# Nanobody mutations at the interface with ParE

The target was plasmid stabilization system protein ParE from Verrucomicrobiota.

Target sequence: MKVLVTSDALGDLQQSYAFYERQEKGLGTYFRQCITKDLTDLQMTAGIHSAICGYLHVNSVKFNSIIYYRVEKHIAVVKAIVDGRIAPEKRDRILKRRI

Starting nanobody, numbered sequentially along the chain: QVQLVETGGGLVQPGGSLRLSCTASGYTFNDDYMNWVRQAPGKGLEWLSGISPGSMLLYYVDSVKGRFTISRDNAKNTLYLQMNSLQPDDTAVYFCARSKFLTFGPRQLDYWGQGTQVTVSS

A model of the two together, with the target as the first chain:
Amino acid sequence: MKVLVTSDALGDLQQSYAFYERQEKGLGTYFRQCITKDLTDLQMTAGIHSAICGYLHVNSVKFNSIIYYRVEKHIAVVKAIVDGRIAPEKRDRILKRRI
Amino acid sequence: QVQLVETGGGLVQPGGSLRLSCTASGYTFNDDYMNWVRQAPGKGLEWLSGISPGSMLLYYVDSVKGRFTISRDNAKNTLYLQMNSLQPDDTAVYFCARSKFLTFGPRQLDYWGQGTQVTVSS
């Protein structure tokens, strides 16, 4: 299935990249490499995951990020990539804004 | 010697369309993430869109989503940008560029073409 990453989700990635790179030089680059693989894997697995707030979701393999997506006209549209440790209320507010 | 060469730029009226091409020579880009970036006069670089090696992962910034379509033909070693509904603020030099991974900023691109001018004017 094709995967389309929205501008909101790209903003999430940039924010996470900057966060990890500030913690340790090269950690943001490692995050970028790992999330690239997670999104590549989504091409094969899209549609089989559980739903929350009307979004399908999948955990990153190497990071605490959760990838939230919808299937729209046979395209997996990734709308958010956020830390799985945020409060459920904050997660729900983010997801509702990006429908 | 590795080269990326953009073609297809030119002058177009508002609401018009152009198709840009970027052809690689000296190597095969089958394994690269390919990207389009633009630079308007007196402005910084703006990353626009990217496509994975297999064309299965796509991304666009909001300013071009729905108007621009990225594609590639790996057999021809060529990347494309179909630009529709062009407006004066789309006027810029357009570059193709490559990376090894998903890109969300111009500093993540490791090789650039020379650029092609697009001018949208009445």

All structures and binding effects were predicted by computation rather than measured.

## CDR3 and the target helices

The first design changed F to D at binder position 101 and F to L at position 104. F101 had lain against target R32, Q33 and T36, and F104 against target L10, L13, Q14, Y17 and R32. The variant was predicted to bind worse than the starting nanobody, which was retained. D101 formed a salt bridge with target R32, but L104 no longer reached target L10, and binder L102 and Q108 lost backbone hydrogen bonds. The charge pair apparently could not make up for the missing rings.

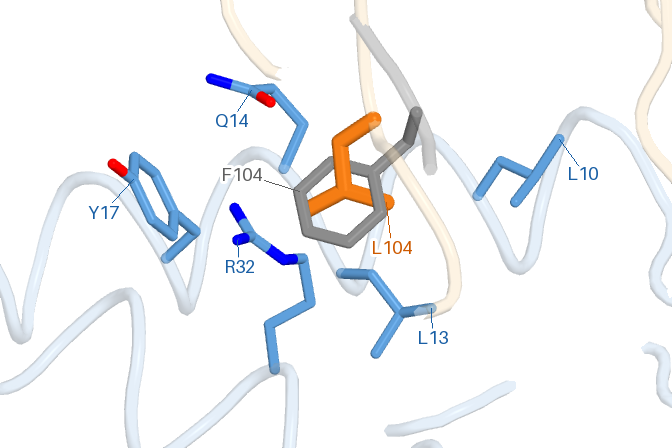
F to L at position 104, with the old side chain in gray, the new one in orange, and target L10, L13, Q14, Y17 and R32 in blue. In every panel, a dashed line is a polar contact in that particular model; some don't hold up in repeat predictions, and the text doesn't count them.

The next design combined Y to A at position 33, F to I at position 101 and F to M at position 104. Binder Y33, in CDR1, had touched target T36, as had F101. Introducing these mutations caused a large decline in predicted binding, and they were dropped. No reliable pose emerged, possibly because so much aromatic surface had been removed.

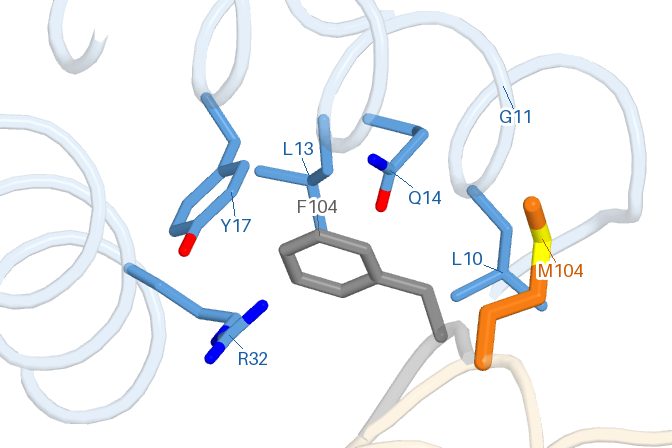
F to M at position 104, near target L10, L13, Q14, Y17 and R32.

L to I at position 102 was paired with F to W at position 104. L102 had rested on target T36, its backbone hydrogen-bonded to target R32 and T36. The computed effect was favorable for binding, making this the best design so far. I102 kept those bonds and also reached target L10 and L13, while W104 covered target L13, Q14, Y17 and R32. The branched isoleucine, the larger ring or both may have filled the helical surface better.

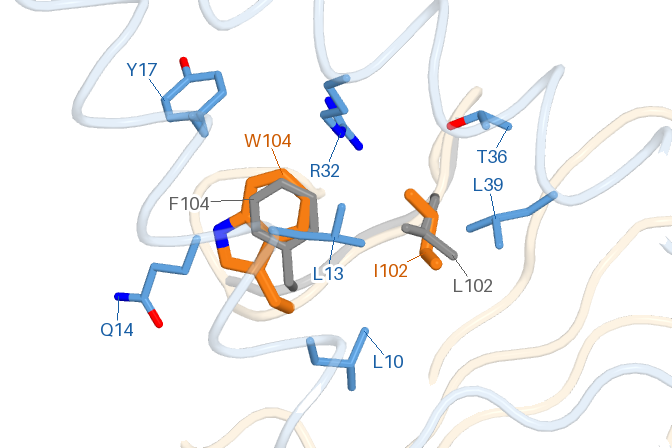
L to I at position 102 and F to W at position 104, with target L10, L13, Y17, R32 and T36.

## CDR2 and CDR3 across the strand and helices

The following design changed L to M at position 57, Y to R at position 59 and I to M at position 102. L57 had contacted target V3, Y59 target V5 and L10, and I102 target L10, L13 and T36. This variant was predicted to bind far worse and was discarded. It could not be placed confidently on the target. A charged arginine facing nonpolar residues was a plausible cause, though it was not tested alone.

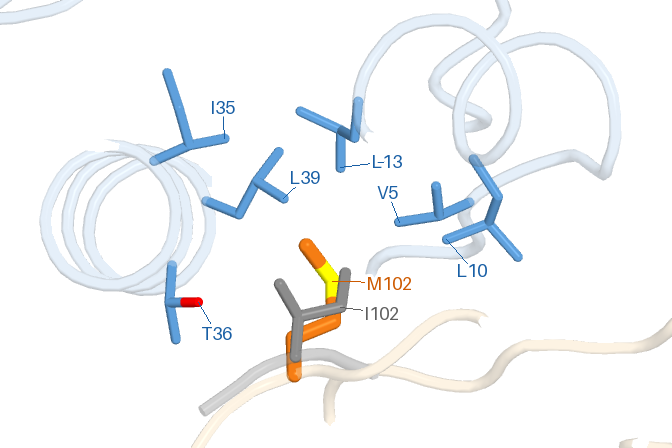
I to M at position 102, among target V5, L10, L13, T36 and L39.

F to Y at position 101 was then combined with Q to F at position 108. Both original residues had leaned on target R32 and made backbone hydrogen bonds to it. Introducing the pair improved predicted binding, and both were carried forward. Y101 preserved the contacts of phenylalanine, whereas F108 gave up the hydrogen bond and lay against target Y17 and R32. A ring suits both a neighboring tyrosine and the flat charged group of arginine, which may explain the gain.

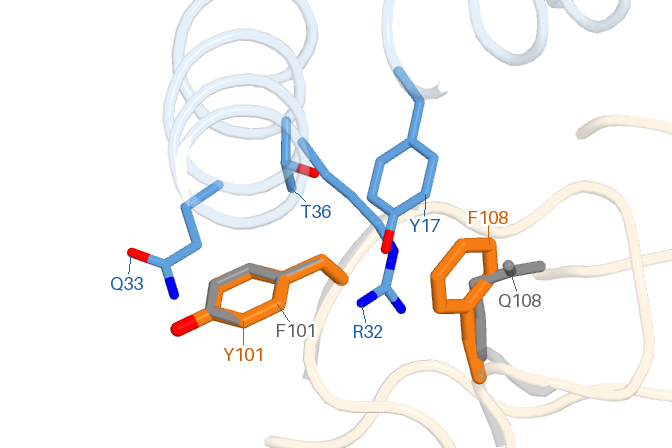
F to Y at position 101 and Q to F at position 108, with target Y17, R32, Q33 and T36.

Another design changed M to L at position 56 and K to P at position 100. M56 had touched target M1, K2 and Q43, while K100 had no persistent contact. The modelled effect was unfavorable, and neither mutation was kept. L56 held its backbone bond to target V3 but lost target M1 and K2. Binder S99 and T103 gained hydrogen bonds to target R32, and I102 lost target L10 and L13, suggesting that proline had reshaped CDR3.

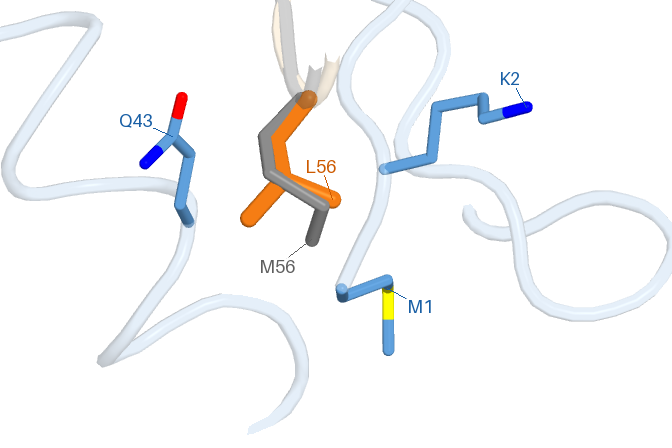
M to L at position 56, beside target M1, K2 and Q43.

Next came L to I at position 57 and L to E at position 58. L57 had contacted target V3 and L39, and the L58 backbone had paired with target V3 and V5. The variant was predicted to bind about as well as the best design so far, which stayed in place. E58 added a salt bridge to target K2 and I57 reached target Q43, but binder Y33 lost a hydrogen bond to target T40, perhaps offsetting these gains.

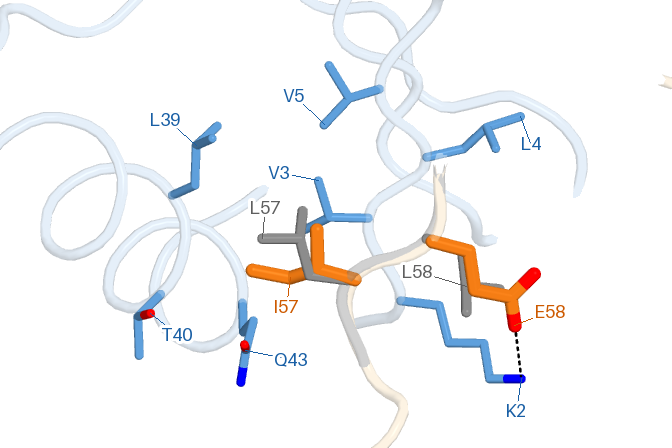
L to I at position 57 and L to E at position 58, with target K2, V3, V5, L39 and Q43.

The same two mutations were tried with T to A at position 103, where threonine had only grazed target L10 and R32. Introducing all three improved predicted binding, and this became the best design so far. E58 lay along target K2 and formed the salt bridge, and binder R107 gained a hydrogen bond to target Q14, although I102 lost target L10 and L13. Only A103 distinguished this design from the previous one. Since it scarcely met the target, its small size may have helped indirectly by letting the loop settle.

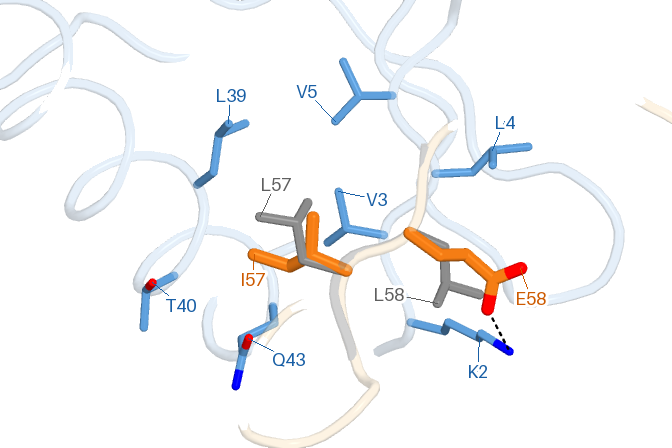
L to E at position 58 and L to I at position 57, with target K2, V3, L4, V5 and L39.

## The surfaces around target Q43, T36 and Q14

G to D at position 54 was combined with S to A at position 99. G54 had made no lasting contact, and S99 had only brushed target R32. The computed effect was neutral, and the pair was not adopted. A99 remained marginal, and D54 formed a hydrogen bond to target Q43 that may have merely replaced bonds to water.

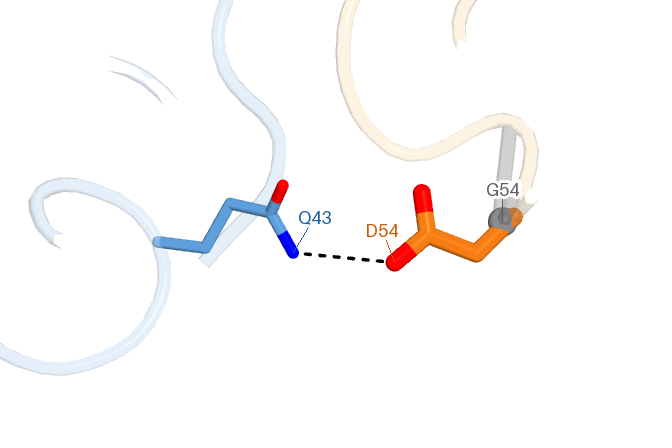
G to D at position 54, beside target Q43.

The next design changed Y to W at position 33, which touched target T36, and M to L at position 56, which touched target M1, K2 and Q43. The variant was predicted to bind about the same and was set aside. W33 stayed on target T36, while L56 again lost target M1 and K2. This tolerance hinted that proline had caused the earlier decline, although the surrounding sequences differed.

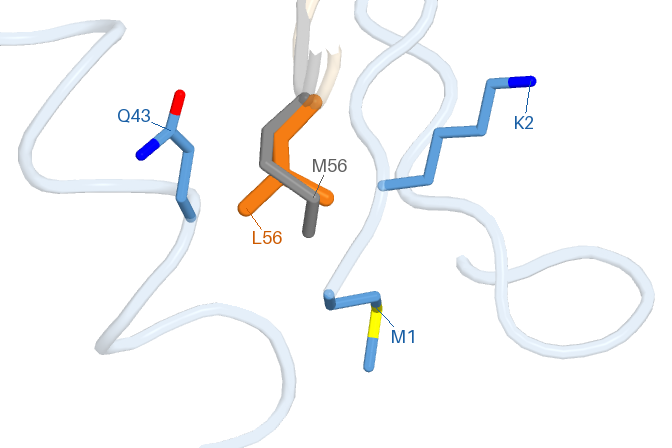
M to L at position 56, with target M1, K2 and Q43.

Y to W at position 33 was also tried with E to D at position 58 and W to F at position 104. E58 had engaged target K2, V3 and V5, and W104 had spanned the helical patch with a hydrogen bond to target Q14. Introducing these mutations brought a steep decline in predicted binding, and none was kept. The binder shifted: W33 met target V5, F104 met target T40, and D58 had no stable contact. The shorter acid and smaller ring may have loosened CDR2 and CDR3 together.

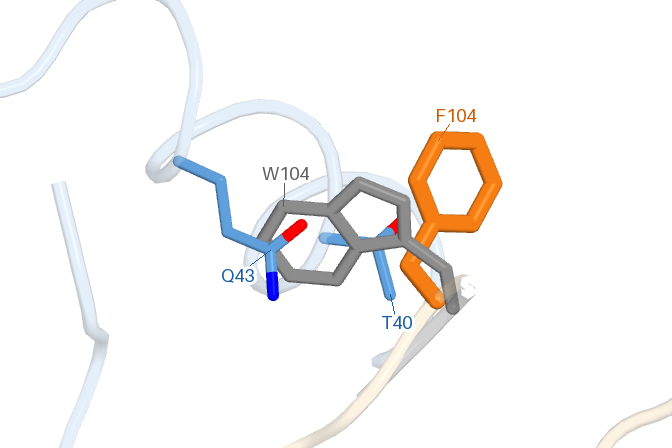
W to F at position 104, with the earlier binder overlaid on the variant's pose near target T40 and Q43.

I to H at position 57 was paired with R to Y at position 107. I57 had sat against target V3 and L39, and R107 had hydrogen-bonded to target Q14. The predicted effect was strongly unfavorable, and the pair was rejected. With no dependable pose, the cause remained uncertain. Polar histidine may have suited the nonpolar site poorly, or tyrosine may have failed to replace the arginine bond.

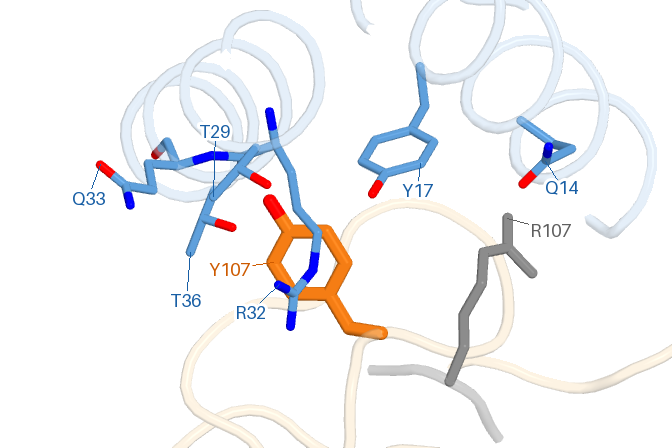
R to Y at position 107, overlaid on the earlier design's pose with target Q14, Y17, R32 and T36.

## The region around target R32

A further design changed M to Y at position 56, I to L at position 102 and F to D at position 108. M56 had touched target M1, K2 and Q43, I102 target T36, and F108 target Y17 and R32. The variant was predicted to bind far worse and was dropped. Y56 lost target M1 and K2, L102 kept only its backbone bonds, and D108 lost target Y17. Binder Y101 and W104 also lost hydrogen bonds, suggesting a disturbance across CDR3.

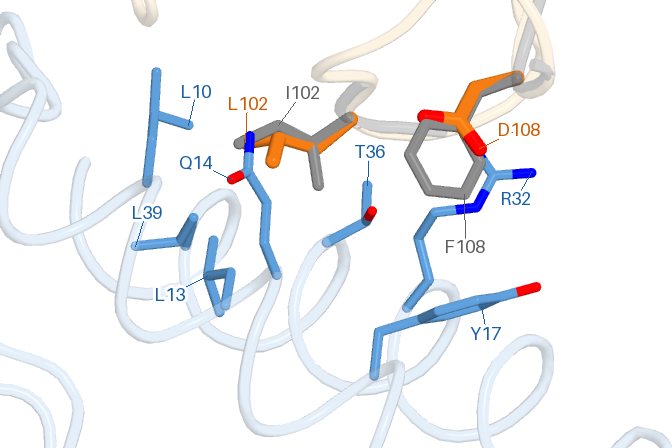
I to L at position 102 and F to D at position 108, with target Y17, R32 and T36.

Y to W at position 33 was next combined with Y to M at position 101. Both tyrosines had contacted target T36, and Y101 also target R32 and Q33. Introducing the pair produced no clear shift in predicted binding, so the best design so far stood. Both side chains kept those contacts, although M101 lacked the backbone bond to target R32. A ring at position 101 thus appeared dispensable in this setting.

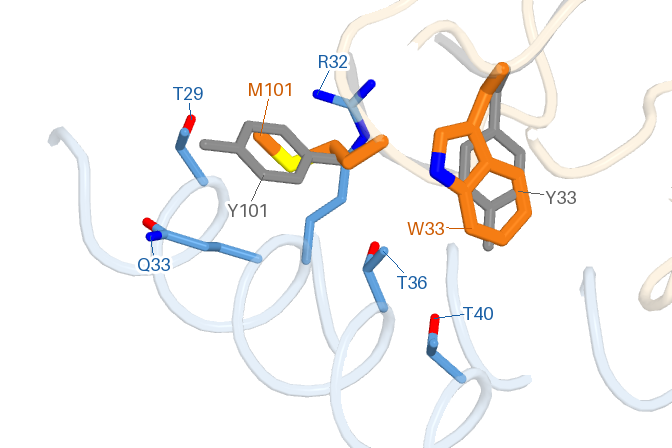
Y to M at position 101 and Y to W at position 33, with target R32, Q33, T36 and T40.

I to V at position 57 accompanied Y to K at position 101. I57 had reached target V3 and L39, and Y101 had lain along target R32. The modelled effect was unfavorable, and neither was retained. The shorter V57 lost target L39, while K101 kept the contacts of tyrosine. Reduced nonpolar packing or repulsion between lysine and target R32 could have been responsible.

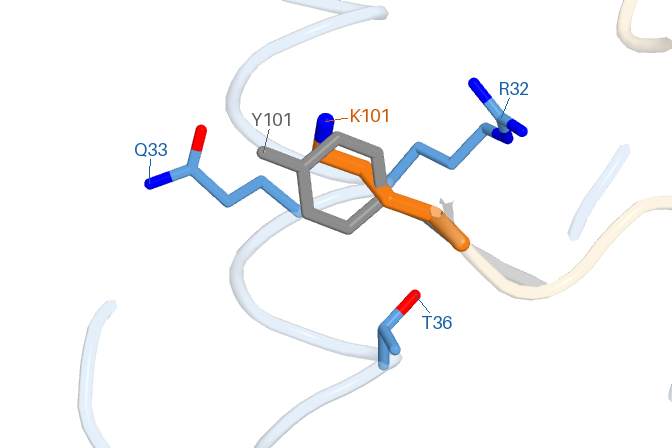
Y to K at position 101, beside target R32, Q33 and T36.

Y to W at position 101 was paired with A to L at position 103. Y101 had covered target R32, Q33 and T36, whereas A103 had hardly touched target R32. Introducing both caused a large decline in predicted binding, and they were discarded. W101 kept its packing, but it and I102 lost their backbone bonds to target R32, and R107 lost its bond to target Q14. L103 only skimmed target L10. The added bulk probably displaced the loop.

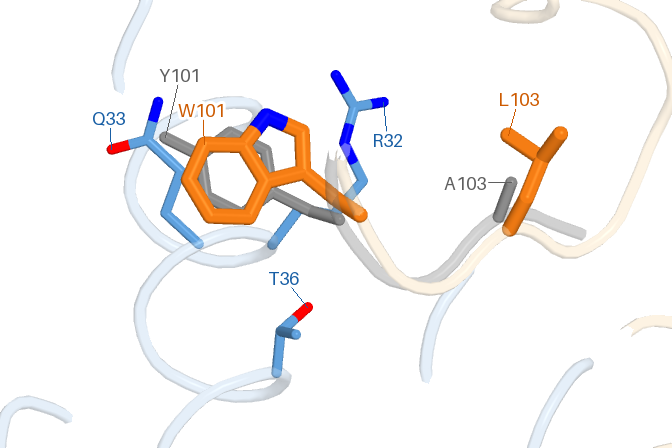
Y to W at position 101 and A to L at position 103, with target R32, Q33 and T36.

## The whole interface

The best design overall carried I57, E58, Y101, I102, A103, W104 and F108. It was predicted to bind far better than the starting nanobody, with a confidently modelled interface.

Final sequence: QVQLVETGGGLVQPGGSLRLSCTASGYTFNDDYMNWVRQAPGKGLEWLSGISPGSMIEYYVDSVKGRFTISRDNAKNTLYLQMNSLQPDDTAVYFCARSKYIAWGPRFLDYWGQGTQVTVSS

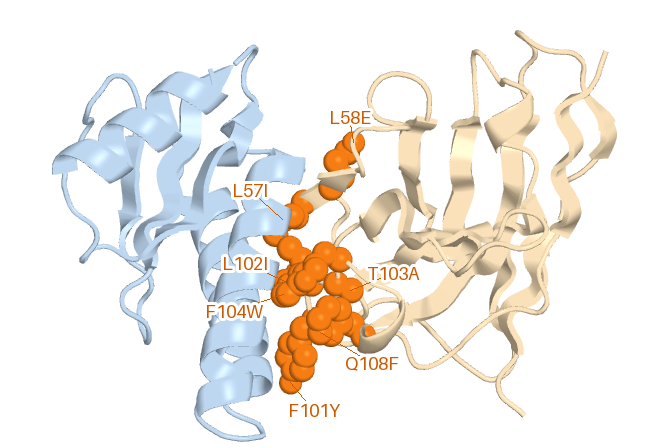
The final complex, with the target in pale blue, the binder in pale orange and the mutated side chains as orange spheres.

The predictions favored a binder that held both the strand and the helices of ParE. In CDR2, this meant backbone pairing from positions 56 and 58 to target V3 and V5, isoleucine or leucine at 57 to reach target L39, and tyrosine retained at 59. Glutamate at 58 complemented target K2, though that salt bridge did not ensure a gain. In CDR3, the predictions favored a moderately sized, uncharged side chain at 101, isoleucine at 102, a small residue at 103, and aromatic rings at 104 and 108 against target Y17 and R32, with binder R107 bonded to target Q14.

The mutations to avoid were inferred from combinations. They included charges at binder positions 59, 101 or 108, histidine or valine at 57, proline at 100, smaller side chains at 104, and added bulk at 101 and 103 together.